The target is shikimate kinase, an enzyme of the pathway to aromatic amino acids, here from a bacterium of the FCB group. Its site combines helices and loops, with hydrophobic patches set among acidic and basic side chains.

Target sequence: MSASDLDIPIFLTGFMATGKTHVGRLLARHLQRDFADTDDMISERAGKAIPEIFSQDGEDAFRQWERDCVEDAAYRGHVVVALGGGAIAQPENLKTIRQAGALLVCLSADVETILERVARRNDRPLLAGLSCEEKRAKIESILEERAPFYAQADVTLASTSDSRPETMVQELLELMAERGLPTEPRR

Starting minibinder, 66 residues: NHITYKNFFLIIEHTYDKSAEKLDELAKGSPELEEAADAILSAMFDIQFQALHENQKEEAARKAQQ

Co-folded model of the target and the binder:
Amino acid sequence: MSASDLDIPIFLTGFMATGKTHVGRLLARHLQRDFADTDDMISERAGKAIPEIFSQDGEDAFRQWERDCVEDAAYRGHVVVALGGGAIAQPENLKTIRQAGALLVCLSADVETILERVARRNDRPLLAGLSCEEKRAKIESILEERAPFYAQADVTLASTSDSRPETMVQELLELMAERGLPTEPRR
Amino acid sequence: NHITYKNFFLIIEHTYDKSAEKLDELAKGSPELEEAADAILSAMFDIQFQALHENQKEEAARKAQQ
Repeated sequence: MSASDLDIPIFLTGFMATGKTHVGRLLARHLQRDFADTDDMISERAGKAIPEIFSQDGEDAFRQWERDCVEDAAYRGHVVVALGGGAIAQPENLKTIRQAGALLVCLSADVETILERVARRNDRPLLAGLSCEEKRAKIESILEERAPFYAQADVTLASTSDSRPETMVQELLELMAERGLPTEPRR
Repeated sequence: NHITYKNFFLIIEHTYDKSAEKLDELAKGSPELEEAADAILSAMFDIQFQALHENQKEEAARKAQQ
């Protein structure tokens, strides 16, 4: 079995503020592989920003482009892919990733860590309309809806308040080595 | 043309992560710039989260009329 047979696509999923795009870029740089972000691929194909896609073309069009982009990335080979939020919760995307034999990595953070990153102690009157508890409730609800899909990852990395992208990449490389996957660029 | 609550949240996630990546790159190695970047990201999230709340109220009002 050649080393190239083990150079499978690597997909990163996770909630916002887990660092999946930054970790993905660093991992791709280390492995000397291409990096793809599915939301960027969608915007390029649609010729417009994500918000405009939803408002002008609707969710069904967005999801079709998403499916096409995930498929293209999955069968590109030798790629590290950051998934847009919610992409993993679409059954066709998960099926495509599995059929490509890709490694699915989830970057996981608890609600407290996410809140620390996205919600500062806010002392500005303009933005005091929604409490930390209201933000927490919304984040918890979405995390709960996504939990069954995140649980299907092959590897889960914890993103904590002390985590750094470089350290997370090293942890991921160790887990890849344990699975017999290449952790160095091919020569 | 109405963006549903969940699709609005996807936009928030996308925007946050893209901005965080860019700001982290610009601020790397400077505690003052890292602090400023965190403040910018938090303000962006707060603004977008308020808009999400308003969108949710608008969506509920629309459904109540049907």

The starting design meets the site with two helices. Each round mutates the baseline, the best design so far. All structures, and all verdicts on whether binding improves, weakens or holds, come from computation rather than measurement.

## Round 1: N1D, K6E, I12W

In the binder, Asn1 grazes target Ser55, Lys6 forms a salt bridge with target Glu145, and Ile12 lightly brushes target Met16.

The variant ranks lower and is dropped. It has no reliable placement on the target. Glutamate at position 6 could turn attraction into repulsion, and tryptophan may be too bulky, but the effects cannot be separated.

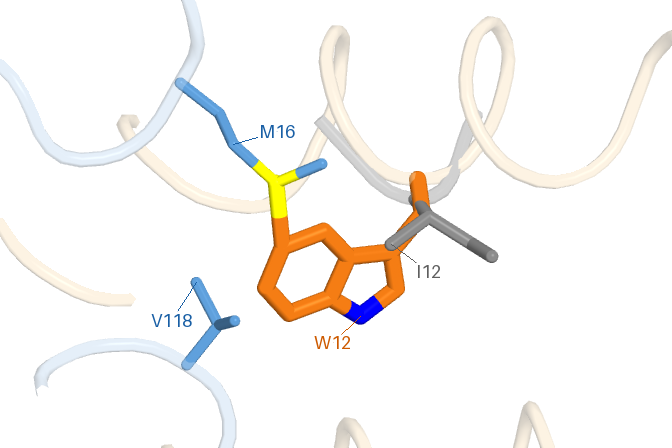
I12W near target Met16 and Val118, with the old side chain in gray, the new one in orange and target residues in blue. In every panel, a dashed line is a polar contact in that particular model; a bond that most other predictions lack is treated as absent in the text.

## Round 2: N7D, E13V, E21K

Binder Asn7 rests against target Phe54 and hydrogen-bonds to Glu59. Binder Glu13 lies against target Phe15 and Met16, bonding to the latter's backbone and pairing with Arg146, while binder Glu21 pairs with target Arg25.

This set comes out far behind in the prediction and is discarded. Its binding mode is uncertain, but every mutation plausibly spoils the electrostatics: aspartate faces an acid, valine cannot form a salt bridge, and lysine faces an arginine.

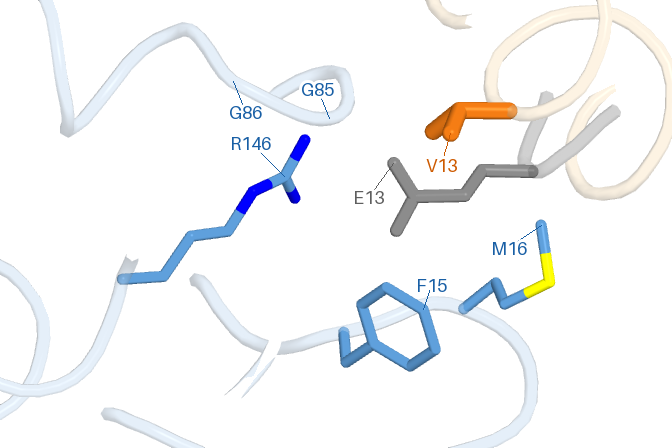
E13V with target Phe15, Met16, Gly85, Gly86 and Arg146.

## Round 3: F9L, Y16K, Q50I

Binder Phe9 sits against target Phe15, Met16 and Ile142. Binder Tyr16 covers target Met16, Ala17 and Val118 and hydrogen-bonds to the Arg117 backbone. Binder Gln50 only skims target Gly129 and Leu130.

The result is expected to be a much weaker binder, so the baseline stays. No dependable complex emerges. Removing two aromatic rings from largely nonpolar surroundings, and introducing a charge there, is a likely cause.

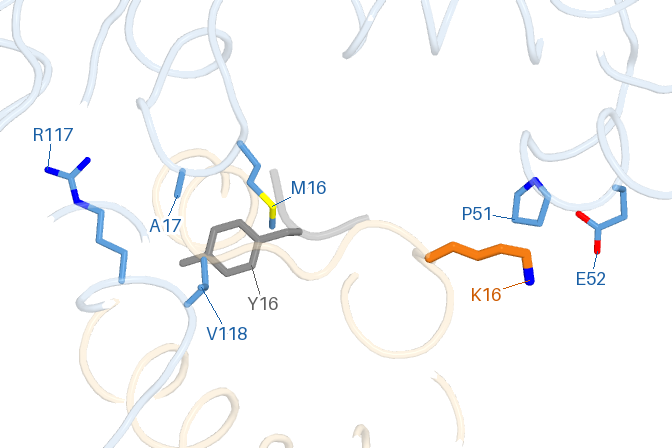
Y16K, with the variant laid onto the earlier design's pose, near target Met16, Ala17, Arg117 and Val118.

## Round 4: Y5I

Binder Tyr5 leans on target Lys138 and Ile142.

The mutation is predicted to be harmful and is not kept. The variant's position on the target is unclear. Since nothing else changes, hydrophobicity alone seems insufficient here: the short, branched isoleucine may lack the reach and flat face of the ring.

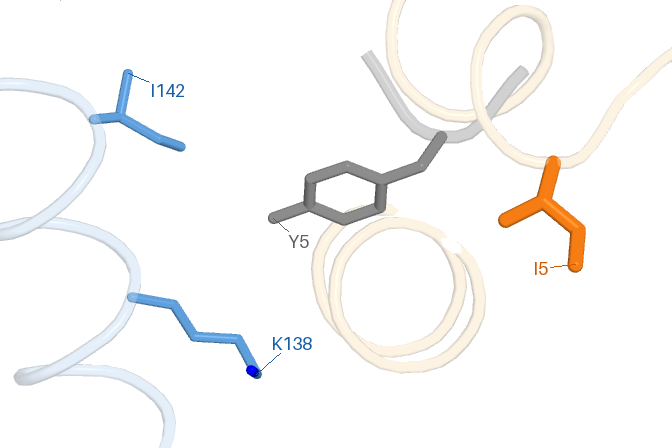
Y5I beside target Lys138 and Ile142.

## Round 5: Y5V, E35D, F49Y

Binder Tyr5 again starts against target Lys138 and Ile142. Binder Glu35 makes marginal contact with target Arg120, and binder Phe49 nestles among target Leu130, Lys135 and Lys138.

The combination ranks far lower and is set aside, with no trustworthy model of how it docks. Valine may share isoleucine's shortcomings at position 5, though the other mutations could contribute.

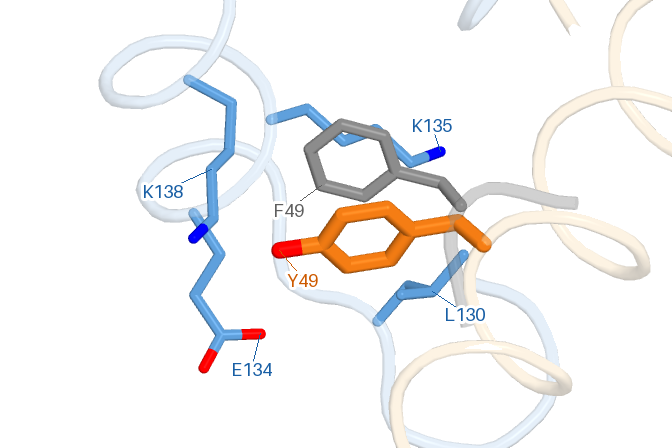
F49Y among target Leu130, Glu134, Lys135 and Lys138.

## Round 6: H14R, F49M

Binder His14 hydrogen-bonds to target Asp39 and touches Ile50. Binder Phe49 contacts target Leu130, Lys135 and Lys138.

The pair comes out ahead in the prediction and becomes the baseline. Binder Arg14 keeps the packing and forms salt bridges with target Asp39 and Asp40. Binder Met49 stays against both lysines but leaves Leu130. A long, positive side chain reaching an acidic patch is an appealing explanation, although neither mutation is tested alone.

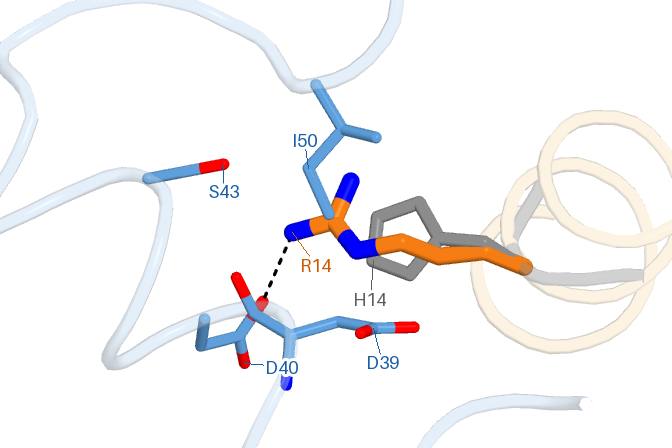
H14R with target Asp39, Asp40, Ser43 and Ile50.

## Round 7: N7S

In this baseline, binder Asn7 touches target Phe54 and hydrogen-bonds to Glu59 and Arg63.

The swap is predicted to be harmless but brings no clear gain, so it is not adopted. Serine retains the Phe54 contact and the Glu59 bond while losing Arg63. A smaller polar residue apparently does enough here.

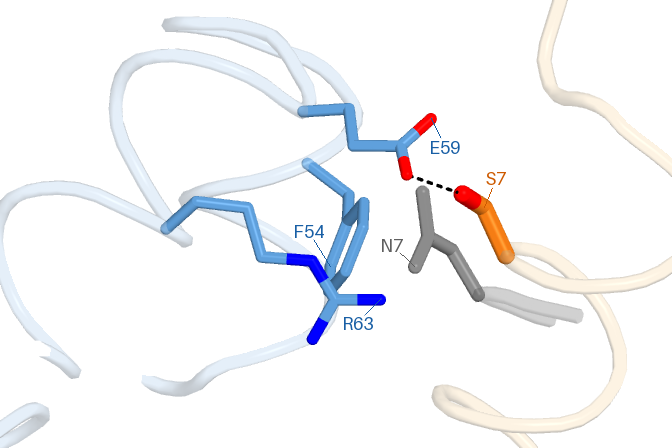
N7S near target Phe54, Glu59 and Arg63.

## Round 8: F9L, E13Y, R14S

Binder Phe9 and Glu13 both contact target Phe15 and Met16, with Phe9 also reaching Ile142 and Glu13 pairing with Arg146. Binder Arg14 bridges to target Asp39 and Asp40.

The prediction puts this variant far behind, and it is abandoned. No convincing bound arrangement is found. Losing both charged side chains while shrinking a hydrophobic one probably removes too much support.

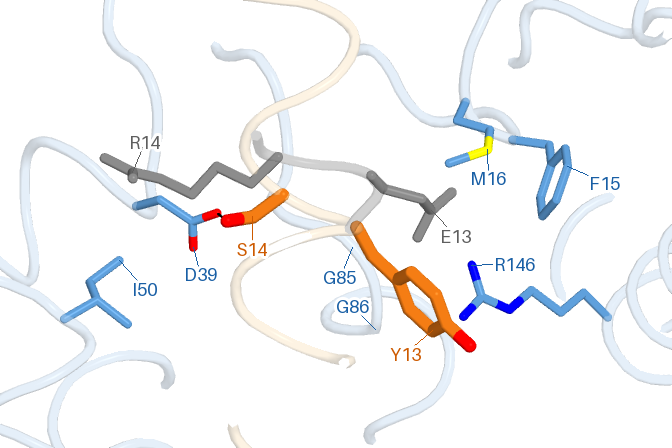
E13Y and R14S with target Phe15, Met16, Asp39, Ile50, Gly85, Gly86 and Arg146.

## Round 9: E34Q

Binder Glu34, on the second helix, has no persistent contact with the target.

Its neutral counterpart is predicted to be helpful and joins the baseline. Glutamine merely brushes target Arg120. Farther away, binder Lys6 leaves target Glu145 and pairs with Glu59, and binder Tyr5 loses target Ile142. The interface may have settled differently, but the contacts do not explain the gain.

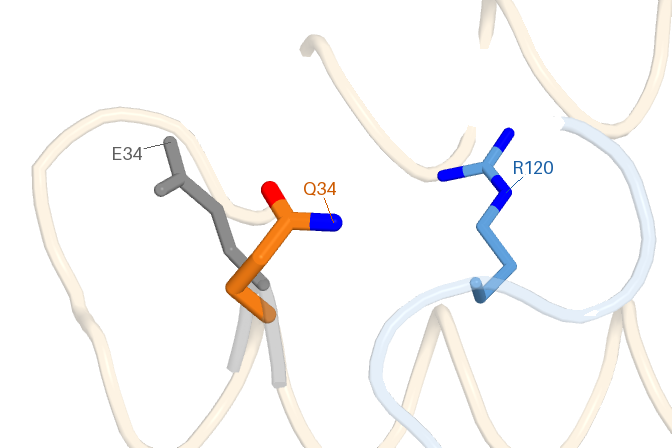
E34Q near target Arg120, with the old binder laid onto the new pose.

## Round 10: N7S, F8L, Q56E

Binder Asn7 now touches only target Phe54, and binder Phe8 has no lasting partner on the target. Binder Gln56 lies against target Lys138 and hydrogen-bonds to it.

This variant is expected to be a stronger binder, and all three mutations are carried forward. Ser7 keeps the Phe54 contact, Leu8 stays out of the interface, and Glu56 forms a salt bridge with Lys138. That charge pair may drive the gain, especially as N7S alone was neutral earlier, but F8L could act indirectly.

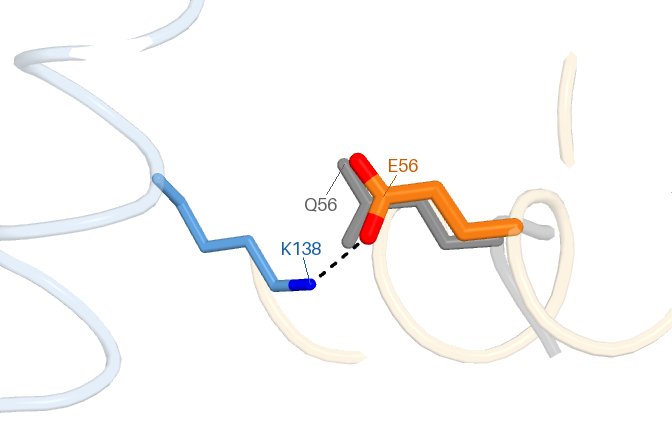
Q56E beside target Lys138.

## Round 11: T4P

Binder Thr4 sits in the loop before the first helix and does not consistently touch the target.

The variant ranks about level with the baseline, which stands. Proline makes no contact either, and its rigid backbone is presumably easy to accommodate just ahead of a helix.

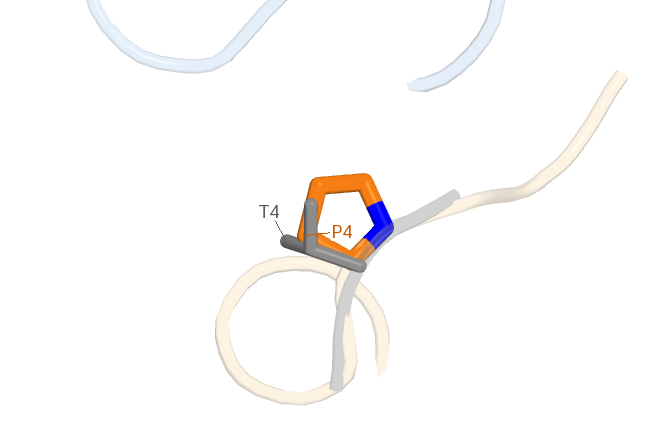
T4P, with no target residue close enough to draw.

## Round 12: N55H

Binder Asn55, on the second helix, has no regular contact with the target.

Predicted binding is essentially unchanged, and the mutation is left out. Histidine also stays clear of the target. Binder Tyr16 and Ser42 gain hydrogen bonds to the backbone of target Val118 and Ala119, respectively, so extra contacts in a model need not mean a better design.

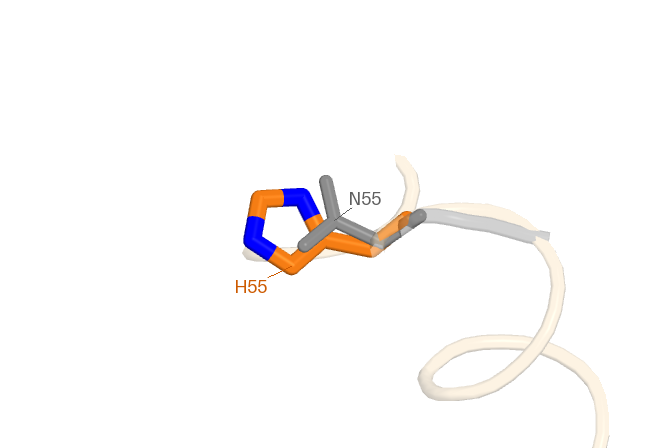
N55H, with no target residue near enough to show.

## Round 13: T4P, S19A

Neither binder Thr4 nor Ser19, on the first helix, steadily engages the target.

Together the mutations are predicted to be harmless, without displacing the baseline. Both new residues remain off the interface. Alanine generally favors helices, but any such benefit does not show here.

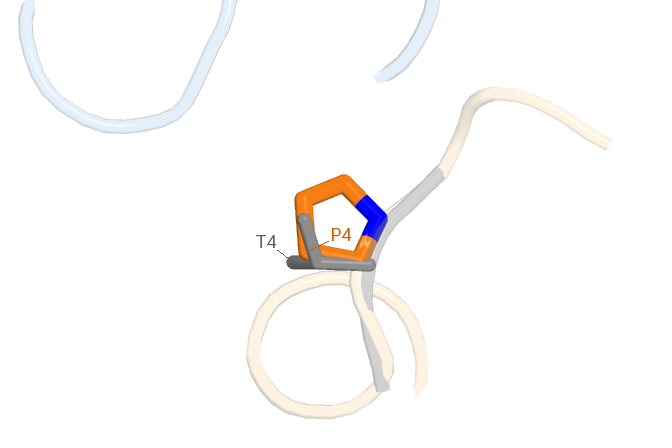
T4P, with no target residue within drawing range.

## Round 14: I11F

Binder Ile11 fits against target Pro51 and Phe54.

The larger residue comes out behind in the prediction and is rejected. Phenylalanine keeps Pro51 but loses Phe54, and binder Arg14 loses target Ile50. The ring probably fits this patch poorly and disturbs nearby packing, so more hydrophobic bulk is no guarantee of more contact.

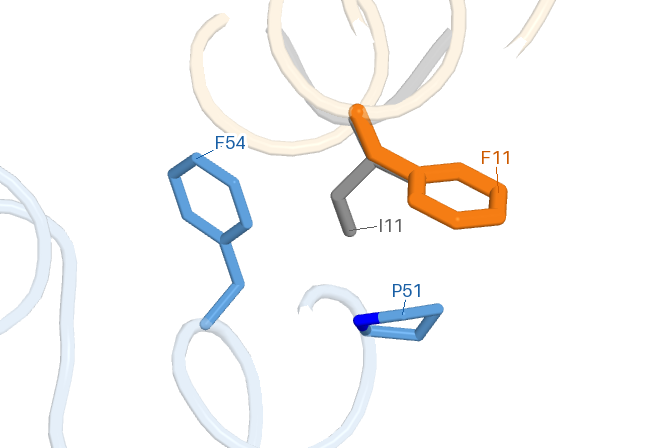
I11F with target Pro51 and Phe54.

## Round 15: E21T, F45Q, M49I

Binder Glu21 pairs with target Arg25. Binder Phe45 is surrounded by target Leu115, Val118, Lys135 and Ile139, and binder Met49 lies along target Lys135 and Lys138.

A weaker binder is expected from this set, so it is not retained. Thr21 loses the salt bridge. Gln45 hydrogen-bonds to the backbone of target Ile114, but of its old partners keeps only Val118. Ile49 holds both lysines and adds target Ile139. The lost ion pair and the polar residue in a greasy pocket are the likelier culprits.

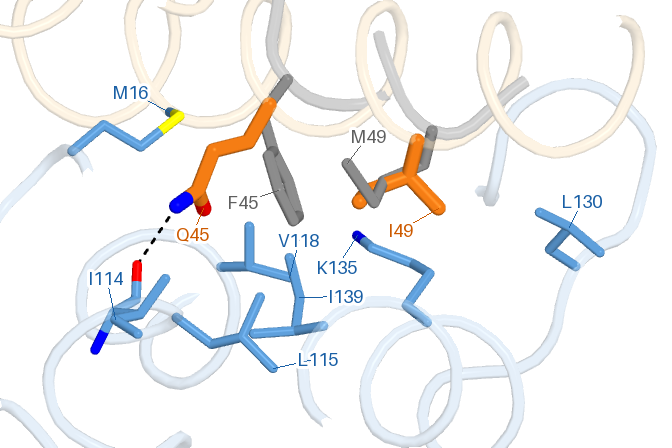
F45Q and M49I with target Leu115, Val118, Leu130, Lys135 and Ile139.

## Round 16: K22R, N55H

Binder Lys22 and Asn55 both lack stable contacts with the target.

The prediction shows a near tie, and the baseline is unchanged. Neither replacement engages the target, and arginine preserves lysine's charge, which probably explains the indifference.

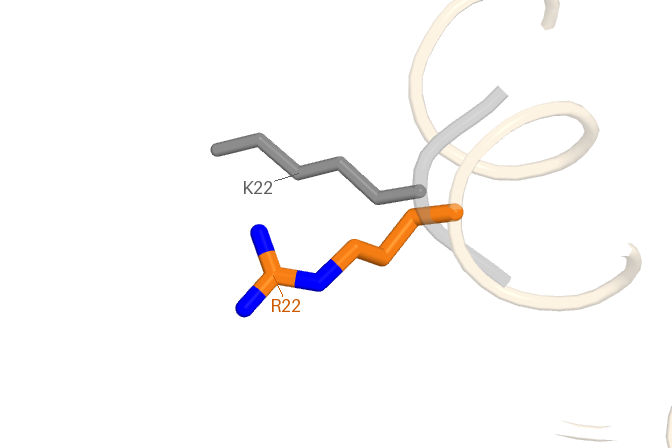
K22R, with no target residue close enough to appear.

## Round 17: L10I, E13R, L41M

Binder Leu10 contacts target Phe54 and Glu59. Binder Glu13 lies against target Gly85 and pairs with Arg146, and binder Leu41 rests on target Arg120.

These mutations are predicted to be very harmful and are discarded. The complex cannot be modelled with any certainty. Arginine facing Arg146 is the obvious suspect, and every variant that replaces Glu13 fares much worse, though always alongside other mutations.

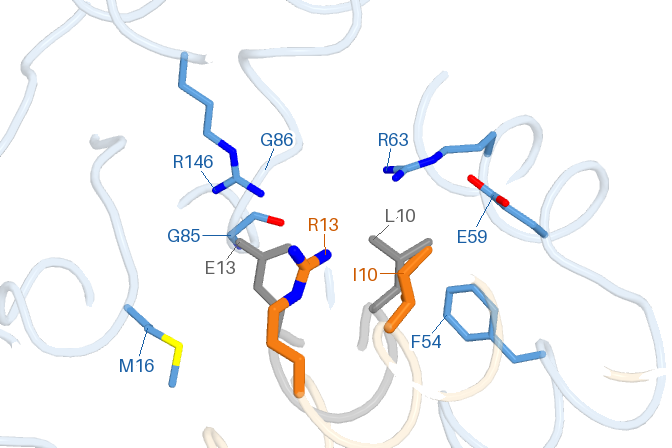
E13R and L10I, with the variant laid onto the earlier design's pose, near target Phe54, Glu59, Gly85 and Arg146.

## The final design

The best design is the one from round 10, carrying N7S, F8L, H14R, E34Q, F49M and Q56E. It ranks far higher than the start, and its interface is predicted with confidence.

Final sequence: NHITYKSLFLIIERTYDKSAEKLDELAKGSPELQEAADAILSAMFDIQMQALHENEKEEAARKAQQ

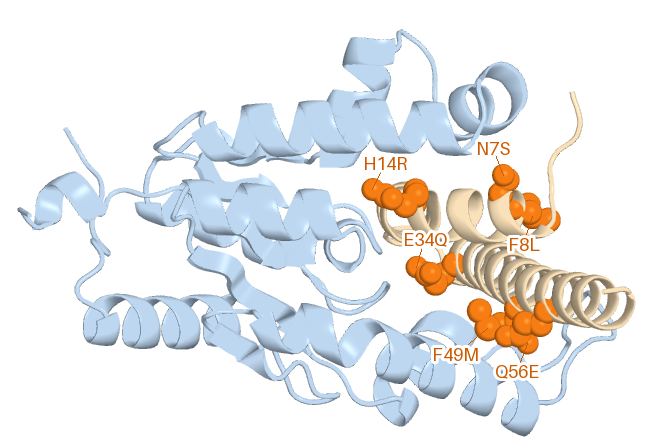
The whole final complex, with the target in pale blue, the binder in pale orange and side chains that differ from the start as orange spheres.

## What this target wants

The predictions favor matched charges. On the binder's first helix, Arg14 reaches target Asp39 and Glu66 in the final model, despite nearby Arg63, while Lys6 meets target Glu59 and Lys18 meets target Asp37 and Asp40. Binder acids complement target bases: Glu13 with Arg146, Asp17 with Lys20, Glu21 with Arg25, Asp24 and Asp38 with Arg120, Asp46 with Lys135, and Glu56 with Lys138.

They also favor hydrophobic residues of the proper shape: binder Ile11 against target Pro51 and Phe54, Phe9 against Ile142, Tyr16 against Met16 and Val118, Phe45 in the pocket lined by Leu115 and Ile139, and Met49 along Lys135 and Lys138. Binder position 7 accepts a small polar residue, and position 34 prefers glutamine to glutamate for unclear reasons. Positions 4, 19, 22 and 55 tolerate the changes tried.

The clearest things to avoid, each tested alone, are isoleucine in place of binder Tyr5 and phenylalanine in place of Ile11. With less certainty, since the evidence comes from combined mutations, the predictions disfavor breaking or reversing salt bridges and giving up the aromatic rings at binder positions 9, 16 and 45.